Student: The target is a bacterial ester cyclase: MADTEHDLESHYRAYLRALNERRLDDLVHFVRDTLTYNGEPMERRRYRDMIASDIAAVPDLRFDVGLLVVSGDQVACRLVFDCTPRHEFLGFVPDGGRVSFAEHVFYTFEDGRIATVWSLIDRDALARRLRRVSEG

The starting minibinder is: MRYTMLDFLLSALGTVDSEVAREAYQRLEARARERGESPDEVARDLEFFPPLYASLVKEEDRYRV

Here is the predicted structure of the unmutated complex.
Amino acid sequence: MADTEHDLESHYRAYLRALNERRLDDLVHFVRDTLTYNGEPMERRRYRDMIASDIAAVPDLRFDVGLLVVSGDQVACRLVFDCTPRHEFLGFVPDGGRVSFAEHVFYTFEDGRIATVWSLIDRDALARRLRRVSEG
Amino acid sequence: MRYTMLDFLLSALGTVDSEVAREAYQRLEARARERGESPDEVARDLEFFPPLYASLVKEEDRYRV
Repeated sequence: MADTEHDLESHYRAYLRALNERRLDDLVHFVRDTLTYNGEPMERRRYRDMIASDIAAVPDLRFDVGLLVVSGDQVACRLVFDCTPRHEFLGFVPDGGRVSFAEHVFYTFEDGRIATVWSLIDRDALARRLRRVSEG
Repeated sequence: MRYTMLDFLLSALGTVDSEVAREAYQRLEARARERGESPDEVARDLEFFPPLYASLVKEEDRYRV
């Protein structure tokens, strides 16, 4: 129903705002205690710590929507990043400059909280711009 | 025209090798024919999509094909 999908869109955007404002303790409201991430079970705390690690490596990281589809209890989002890695990030060595790449993420929600995440990062964009770790 | 889950999946596949994208779409169409469903319905079927996505992730692994 369109009203329900509008509610989920607003909720998902609130999730991204919490990430962008670094309110990671708020993830209890957006993520189930246990979720599946790329086919593997994962506790919410580990999911939070992964995001925190990315933010630590890339302090100016922002989760900006490029494309958003809501279908029932599912959300698909193309996240667009334009940021300045300060430390090793996604297996790449920073060079002090800005990088641009995208991530396509598919989510399912159960009772208003993320239950499943499937993520595909455009690593080729990063590889064209940055050197891989251990390829010295 | 409204973006569908199929449109999104095809956009995501566009970030990988074109042969992988073509194979993934062929498998999606084959599944749709087997089930009497539209390709968009199959794109929303998480019992199907995770194995397809897992295959794509393996090809995006550090040692790409």

How does it sit?

Tutor: All structures and effects here come from a prediction model, so real binding may differ. The binder lies across the target's strands. From its first helix, M5, F8 and A12 cover a patch around target A76, H104 and F106, while S11 hydrogen-bonds to H104. From its fourth helix, F49, P50 and Y53 meet target F106, W118 and L120, respectively.

Student: Statement: the binder swaps L9->A, A12->I and P50->I would impair predicted recognition. True?

Tutor: True, recognition is predicted to suffer, so the start remains the incumbent, our best design so far. L9 has no stable contact, while A12 rests against target H104 and P50 against W118. Isoleucine may crowd those sites, but the variant has no reliable pose to check.

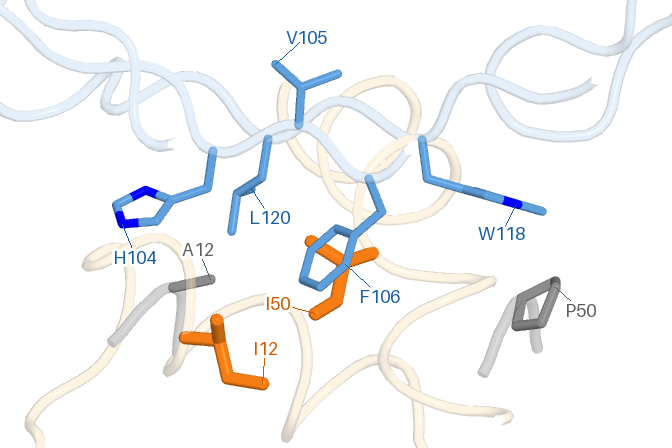
A12->I and P50->I are overlaid on the earlier pose near target H104 and W118, with old side chains gray, new ones orange and target residues blue. Here and below, any dashes link polar atoms that lie close in one sampled model; only those that persist from model to model count as bonds in the text.

Student: Is the variant with F8->N, L9->M and R62->Y likely to gain or lose affinity?

Tutor: It is predicted to lose affinity, and its placement is uncertain. Of these positions, only F8 steadily touches the target, spanning A76, C77, R78, H104 and F106. Small, polar asparagine probably cannot replace that ring.

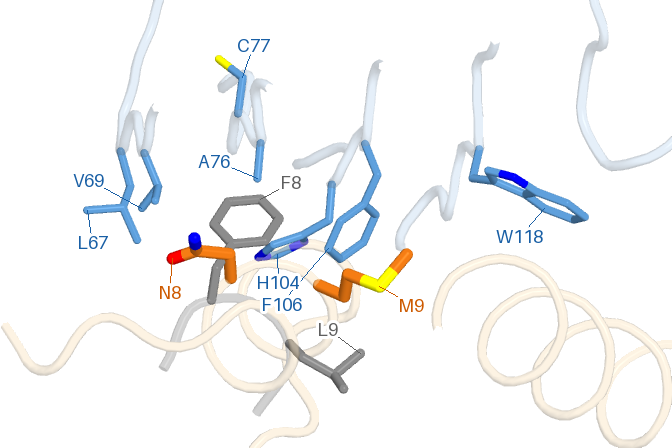
F8->N and L9->M are overlaid on the earlier pose near target A76, H104 and F106.

Student: Should Y3->H, A12->G and Y53->A go into affinity maturation?

Tutor: No; they undermine predicted binding. The original residues touch target L67, H104 and L120, respectively. Smaller side chains offer less packing surface and glycine can loosen a helix, though without a dependable pose these remain guesses.

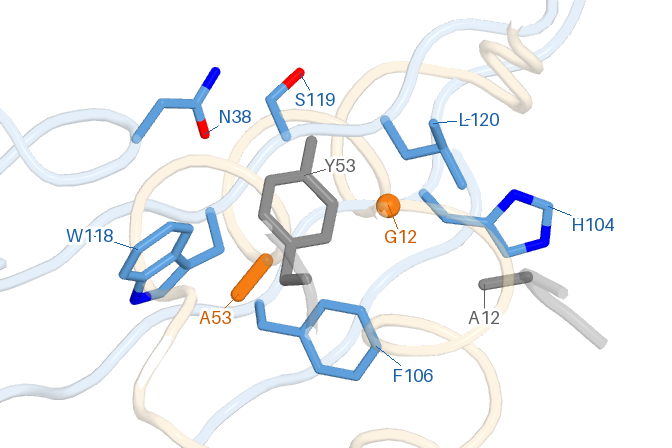
Y53->A and A12->G are overlaid on the earlier pose near target H104 and L120.

Student: Do T15->I, L46->G and F49->M improve or worsen binding?

Tutor: They greatly improve predicted binding, making this the incumbent. I15 packs against target H104, L120 and D122, which threonine only grazes. In a loop, G46 trades leucine's packing on target Q74 and T108 for a backbone hydrogen bond to Q74, while M49 keeps target F106. The pose shifts: binder Y53 moves from target L120 to F106, and binder V57 reaches target N38 and W118. Added flexibility may let the fourth helix settle, but no swap earns the credit alone.

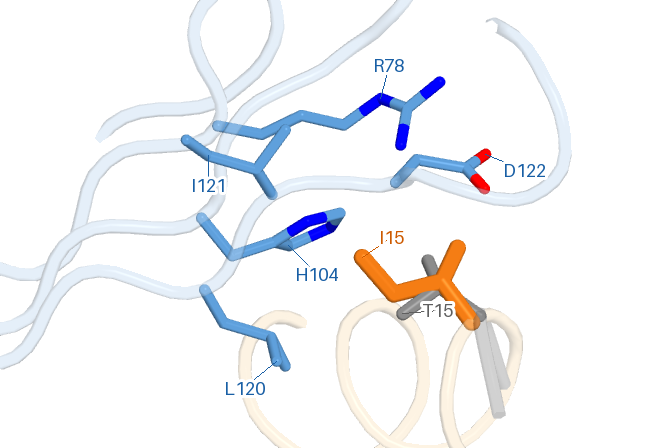
T15->I is shown beside target H104, L120 and D122.

Student: For A12->Y with R62->H, which way does binding move?

Tutor: Sharply downward, in the prediction. Y12 keeps alanine's contact with target H104 and adds L120, while H62 loses arginine's contact with target N38. Tyrosine may be too bulky here despite its extra reach, or the lost contact may matter.

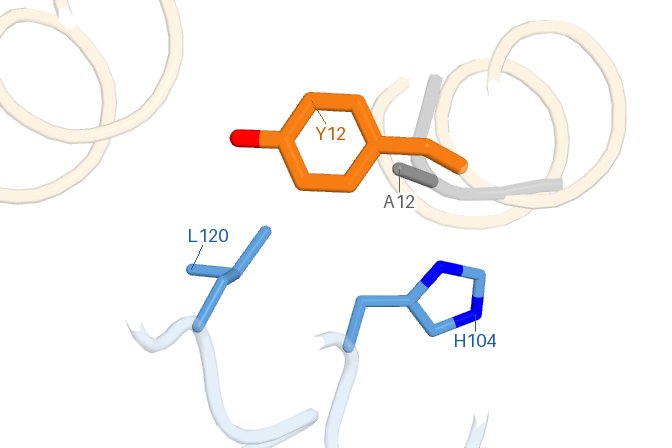
A12->Y is shown beside target H104 and L120.

Student: Claim: the variant with F8->V, P50->L and D61->H binds about as well as the incumbent. True or false?

Tutor: False; it is predicted to bind far worse. The pose changes, with V8 touching target V69 instead of phenylalanine's broad patch, and L50 leaving target F106 for a stretch including H104 and W118. H61 loses aspartate's backbone hydrogen bond to target N38 and salt bridge to R123. Losing the ring plausibly unseats the binder.

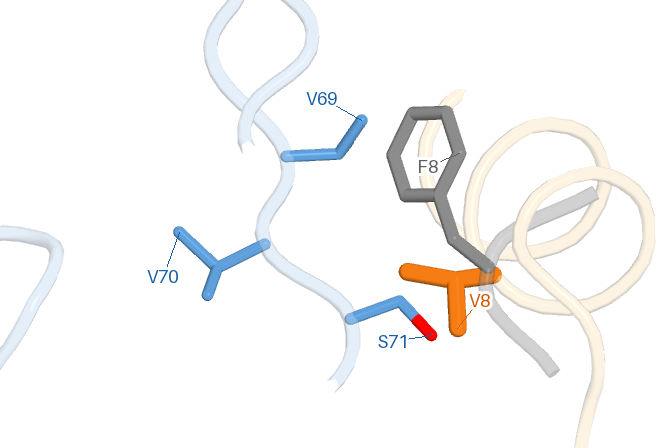
F8->V is shown near target V69, V70 and S71, with the old binder overlaid on the new pose.

Student: Statement: Y3->L with F8->T would impair predicted recognition. True?

Tutor: True, the expected loss is large, and no trustworthy pose emerges. Y3 and F8 both touch target L67 in the incumbent, but F8 also spans the neighboring strands, so its replacement by small threonine is the likelier cause.

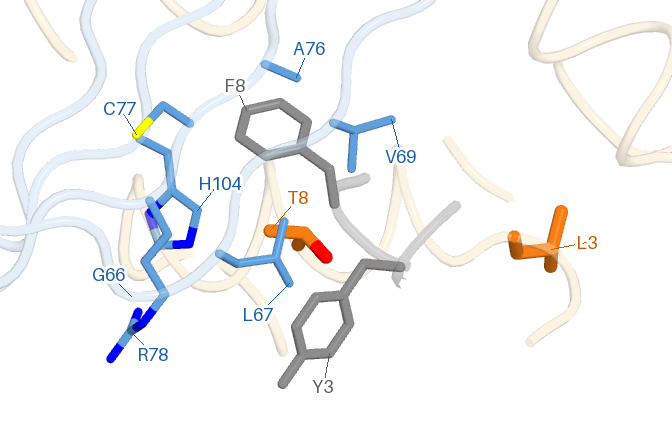
F8->T and Y3->L are overlaid on the earlier pose near target L67, A76 and H104.

Student: Would you expect I15->T with D61->Q to gain or lose affinity?

Tutor: A gain is predicted, and this becomes the incumbent. The restored T15 keeps only target D122, and Q61 merely brushes target N38, without the salt bridge. However, binder S11 gains a hydrogen bond to target R78 and packing on H104, and binder A12 gains a backbone hydrogen bond to that histidine. The first helix may sit better, and isoleucine is evidently unnecessary in this combination.

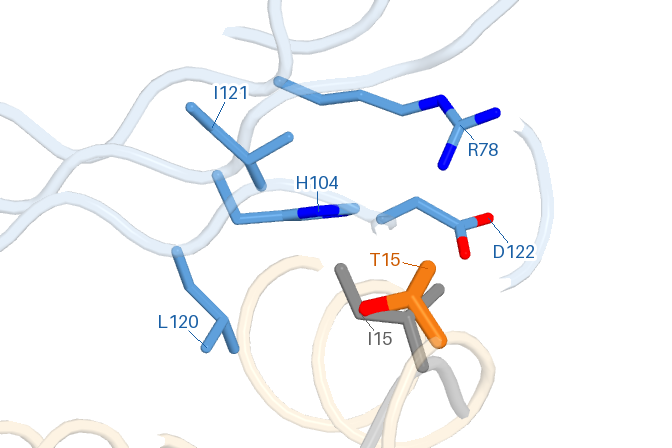
I15->T is shown beside target R78, H104 and D122.

Student: Do F8->W, S11->Q and K58->W belong in affinity maturation?

Tutor: No; modelled binding falls steeply. W8 spreads to target V69 and R78, but Q11 gives up serine's hydrogen bonds to target R78 and H104 for contact with L67. W58 leaves target W118 for L120 and I121. The added bulk may disrupt the close polar fit around target H104.

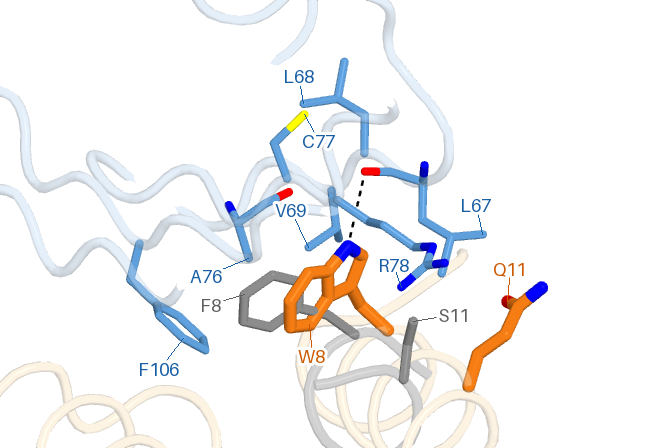
F8->W and S11->Q are shown beside target L67, V69 and R78.

Student: Can you tell me whether D7->A, A12->I and K58->N improve or worsen binding?

Tutor: They worsen predicted binding greatly. Position 7 still skims target L67, and 58 still meets target W118. I12 touches target H104 without alanine's backbone hydrogen bond, and binder S11 loses its bond to target R78. Branched isoleucine may wedge the helix away.

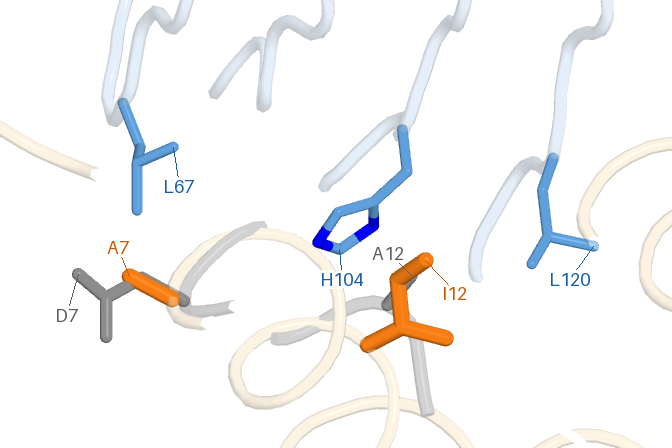
A12->I and D7->A are shown beside target L67, H104 and L120.

Student: For Y3->K with P50->T, what is the direction of any change?

Tutor: Essentially none is predicted, so the incumbent stays. K3 still lies against target L67, presumably using its hydrocarbon stem. T50 replaces proline's packing on target Q74 and F106 with a hydrogen bond to Q74, perhaps offsetting the one binder G46 loses.

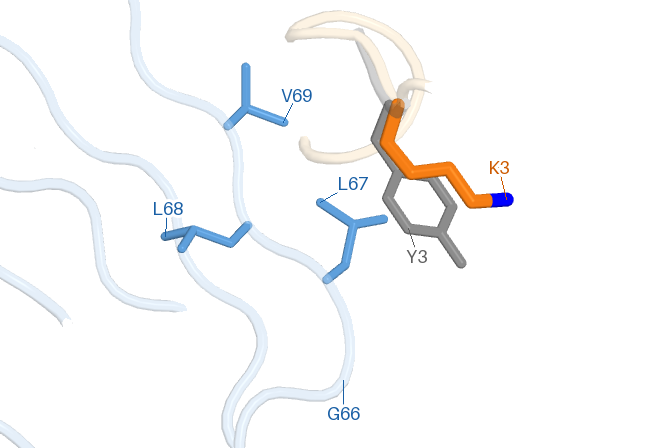
Y3->K is shown beside target L67 and V69.

Student: Claim: the variant with Y3->P, P50->R and V65->R binds about as well as the incumbent. True or false?

Tutor: True, as modelled, and the incumbent stays. P3 keeps target L67 and adds V69, R50 retains target Q74 and F106, and position 65 remains free. Binder G46 and M49 lose their target contacts, suggesting neither contact is indispensable.

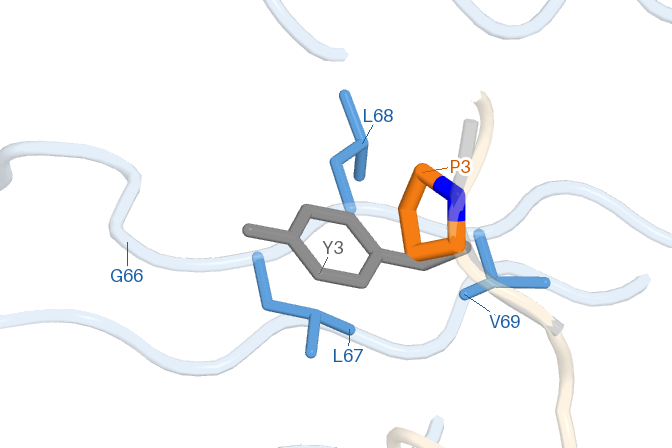
Y3->P is shown along the target strand from G66 to V69.

Student: Statement: F8->Y with S11->D would impair predicted recognition. True?

Tutor: True, the computed loss is large. Y8 hydrogen-bonds to the backbone of target V105 but loses packing on L67, V105 and F106. D11 keeps the bond to target H104 and forms a salt bridge with R78. Burying a hydroxyl and a charge may cost more than those bonds repay.

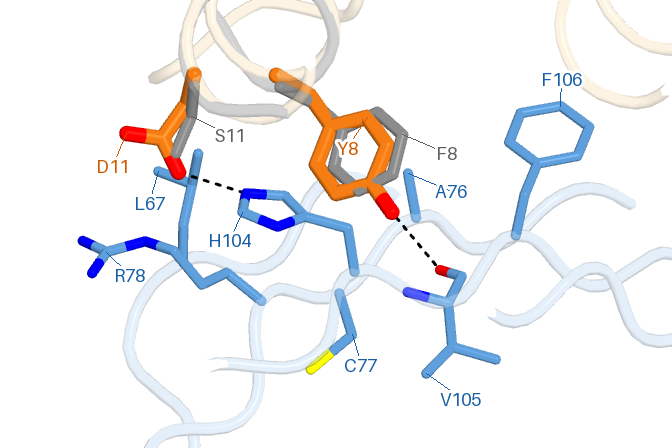
F8->Y and S11->D are shown beside target R78, H104 and V105.

Student: Is Y3->F with V57->A likely to gain or lose affinity?

Tutor: It is expected to lose affinity. F3 keeps target L67, but A57 reaches only target W118, where valine also covers L120. Binder G46 loses its hydrogen bond too, but so do the neutral variants, which points toward the shortened side chain at 57.

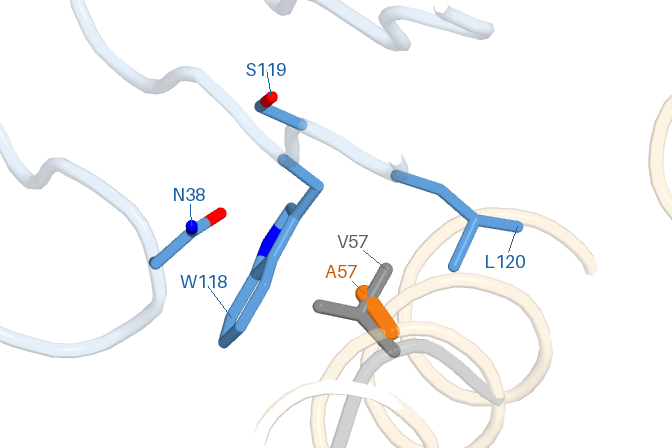
V57->A is shown beside target W118 and L120.

Student: Should P50->A, L56->K and K58->M go into affinity maturation?

Tutor: No; they severely weaken predicted binding. A50 keeps target F106 but loses Q74. K56 and M58 retain target L120 and W118, respectively, while binder V57 slips off L120. A charge beside that leucine may be unfavorable, though the contacts don't single out a cause.

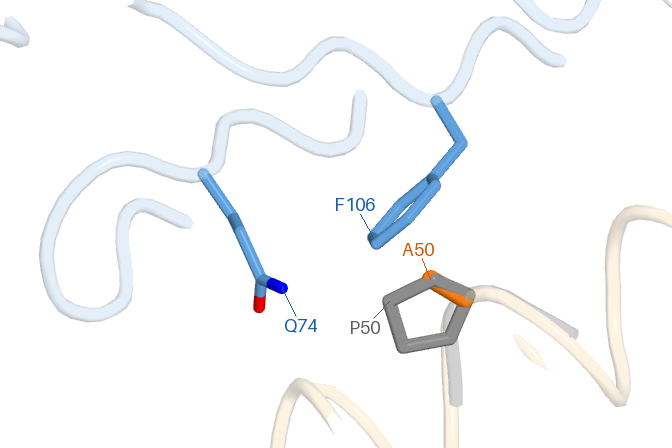
P50->A is shown beside target Q74 and F106.

Student: Do F8->N, Y53->R and E60->D improve or worsen binding?

Tutor: They worsen it greatly in the prediction, leaving no reliable pose. In the incumbent, Y53 hydrogen-bonds to the backbone of target H104 and packs against H104, F106, W118 and L120, while binder E60 also touches L120. Replacing both F8 and Y53 with strongly polar residues probably strips out the central packing.

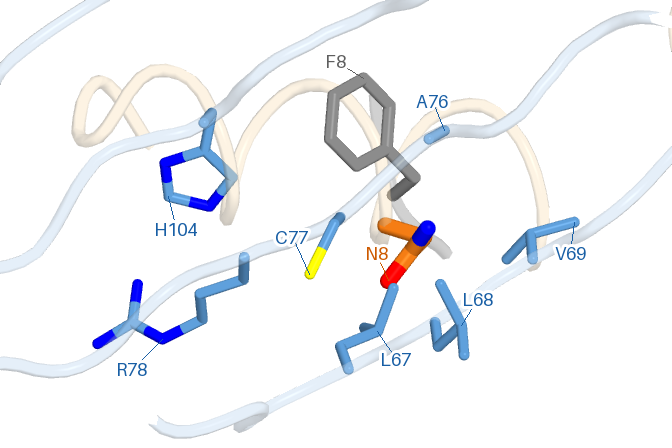
F8->N is overlaid on the earlier pose near target L67, A76 and H104.

Student: Which design is best overall?

Tutor: The one carrying L46->G, F49->M and D61->Q, confidently modelled and predicted to bind far better than the start: MRYTMLDFLLSALGTVDSEVAREAYQRLEARARERGESPDEVARDGEFMPPLYASLVKEEQRYRV

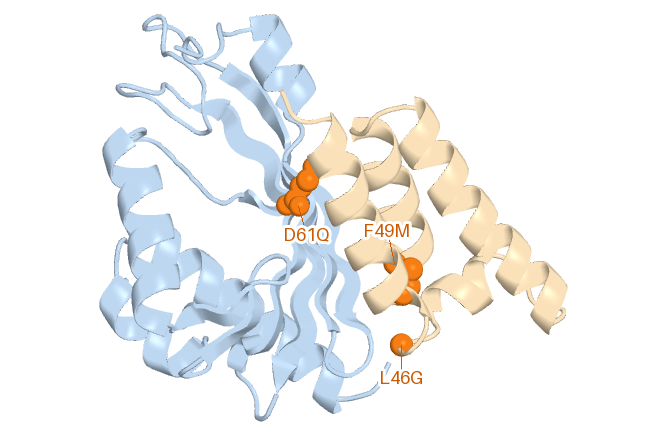
The final complex shows the target in pale blue and the binder in pale orange, with side chains that differ from the start as orange spheres.

Student: What does this target want from a binder?

Tutor: The predictions favor hydrophobic cover across its strands, with binder F8 over target L67, A76 and F106, binder Y53 across target H104 and its neighbors, and binder V57 bridging target W118 and L120. Near target H104 and R78, they favor the binder's small, hydrogen-bonding S11 and A12. Binder G46, M49 and Q61 are favored as a set, while positions 3 and 50 tolerate some alternatives.

They disfavor replacing binder F8, even with another aromatic, enlarging 11 or 12, or trimming 53 or 57. Variants replacing binder K58 also fare poorly. Since the swaps come in groups, each preference is an inference, but a snug fit seems to matter more than extra bulk or salt bridges.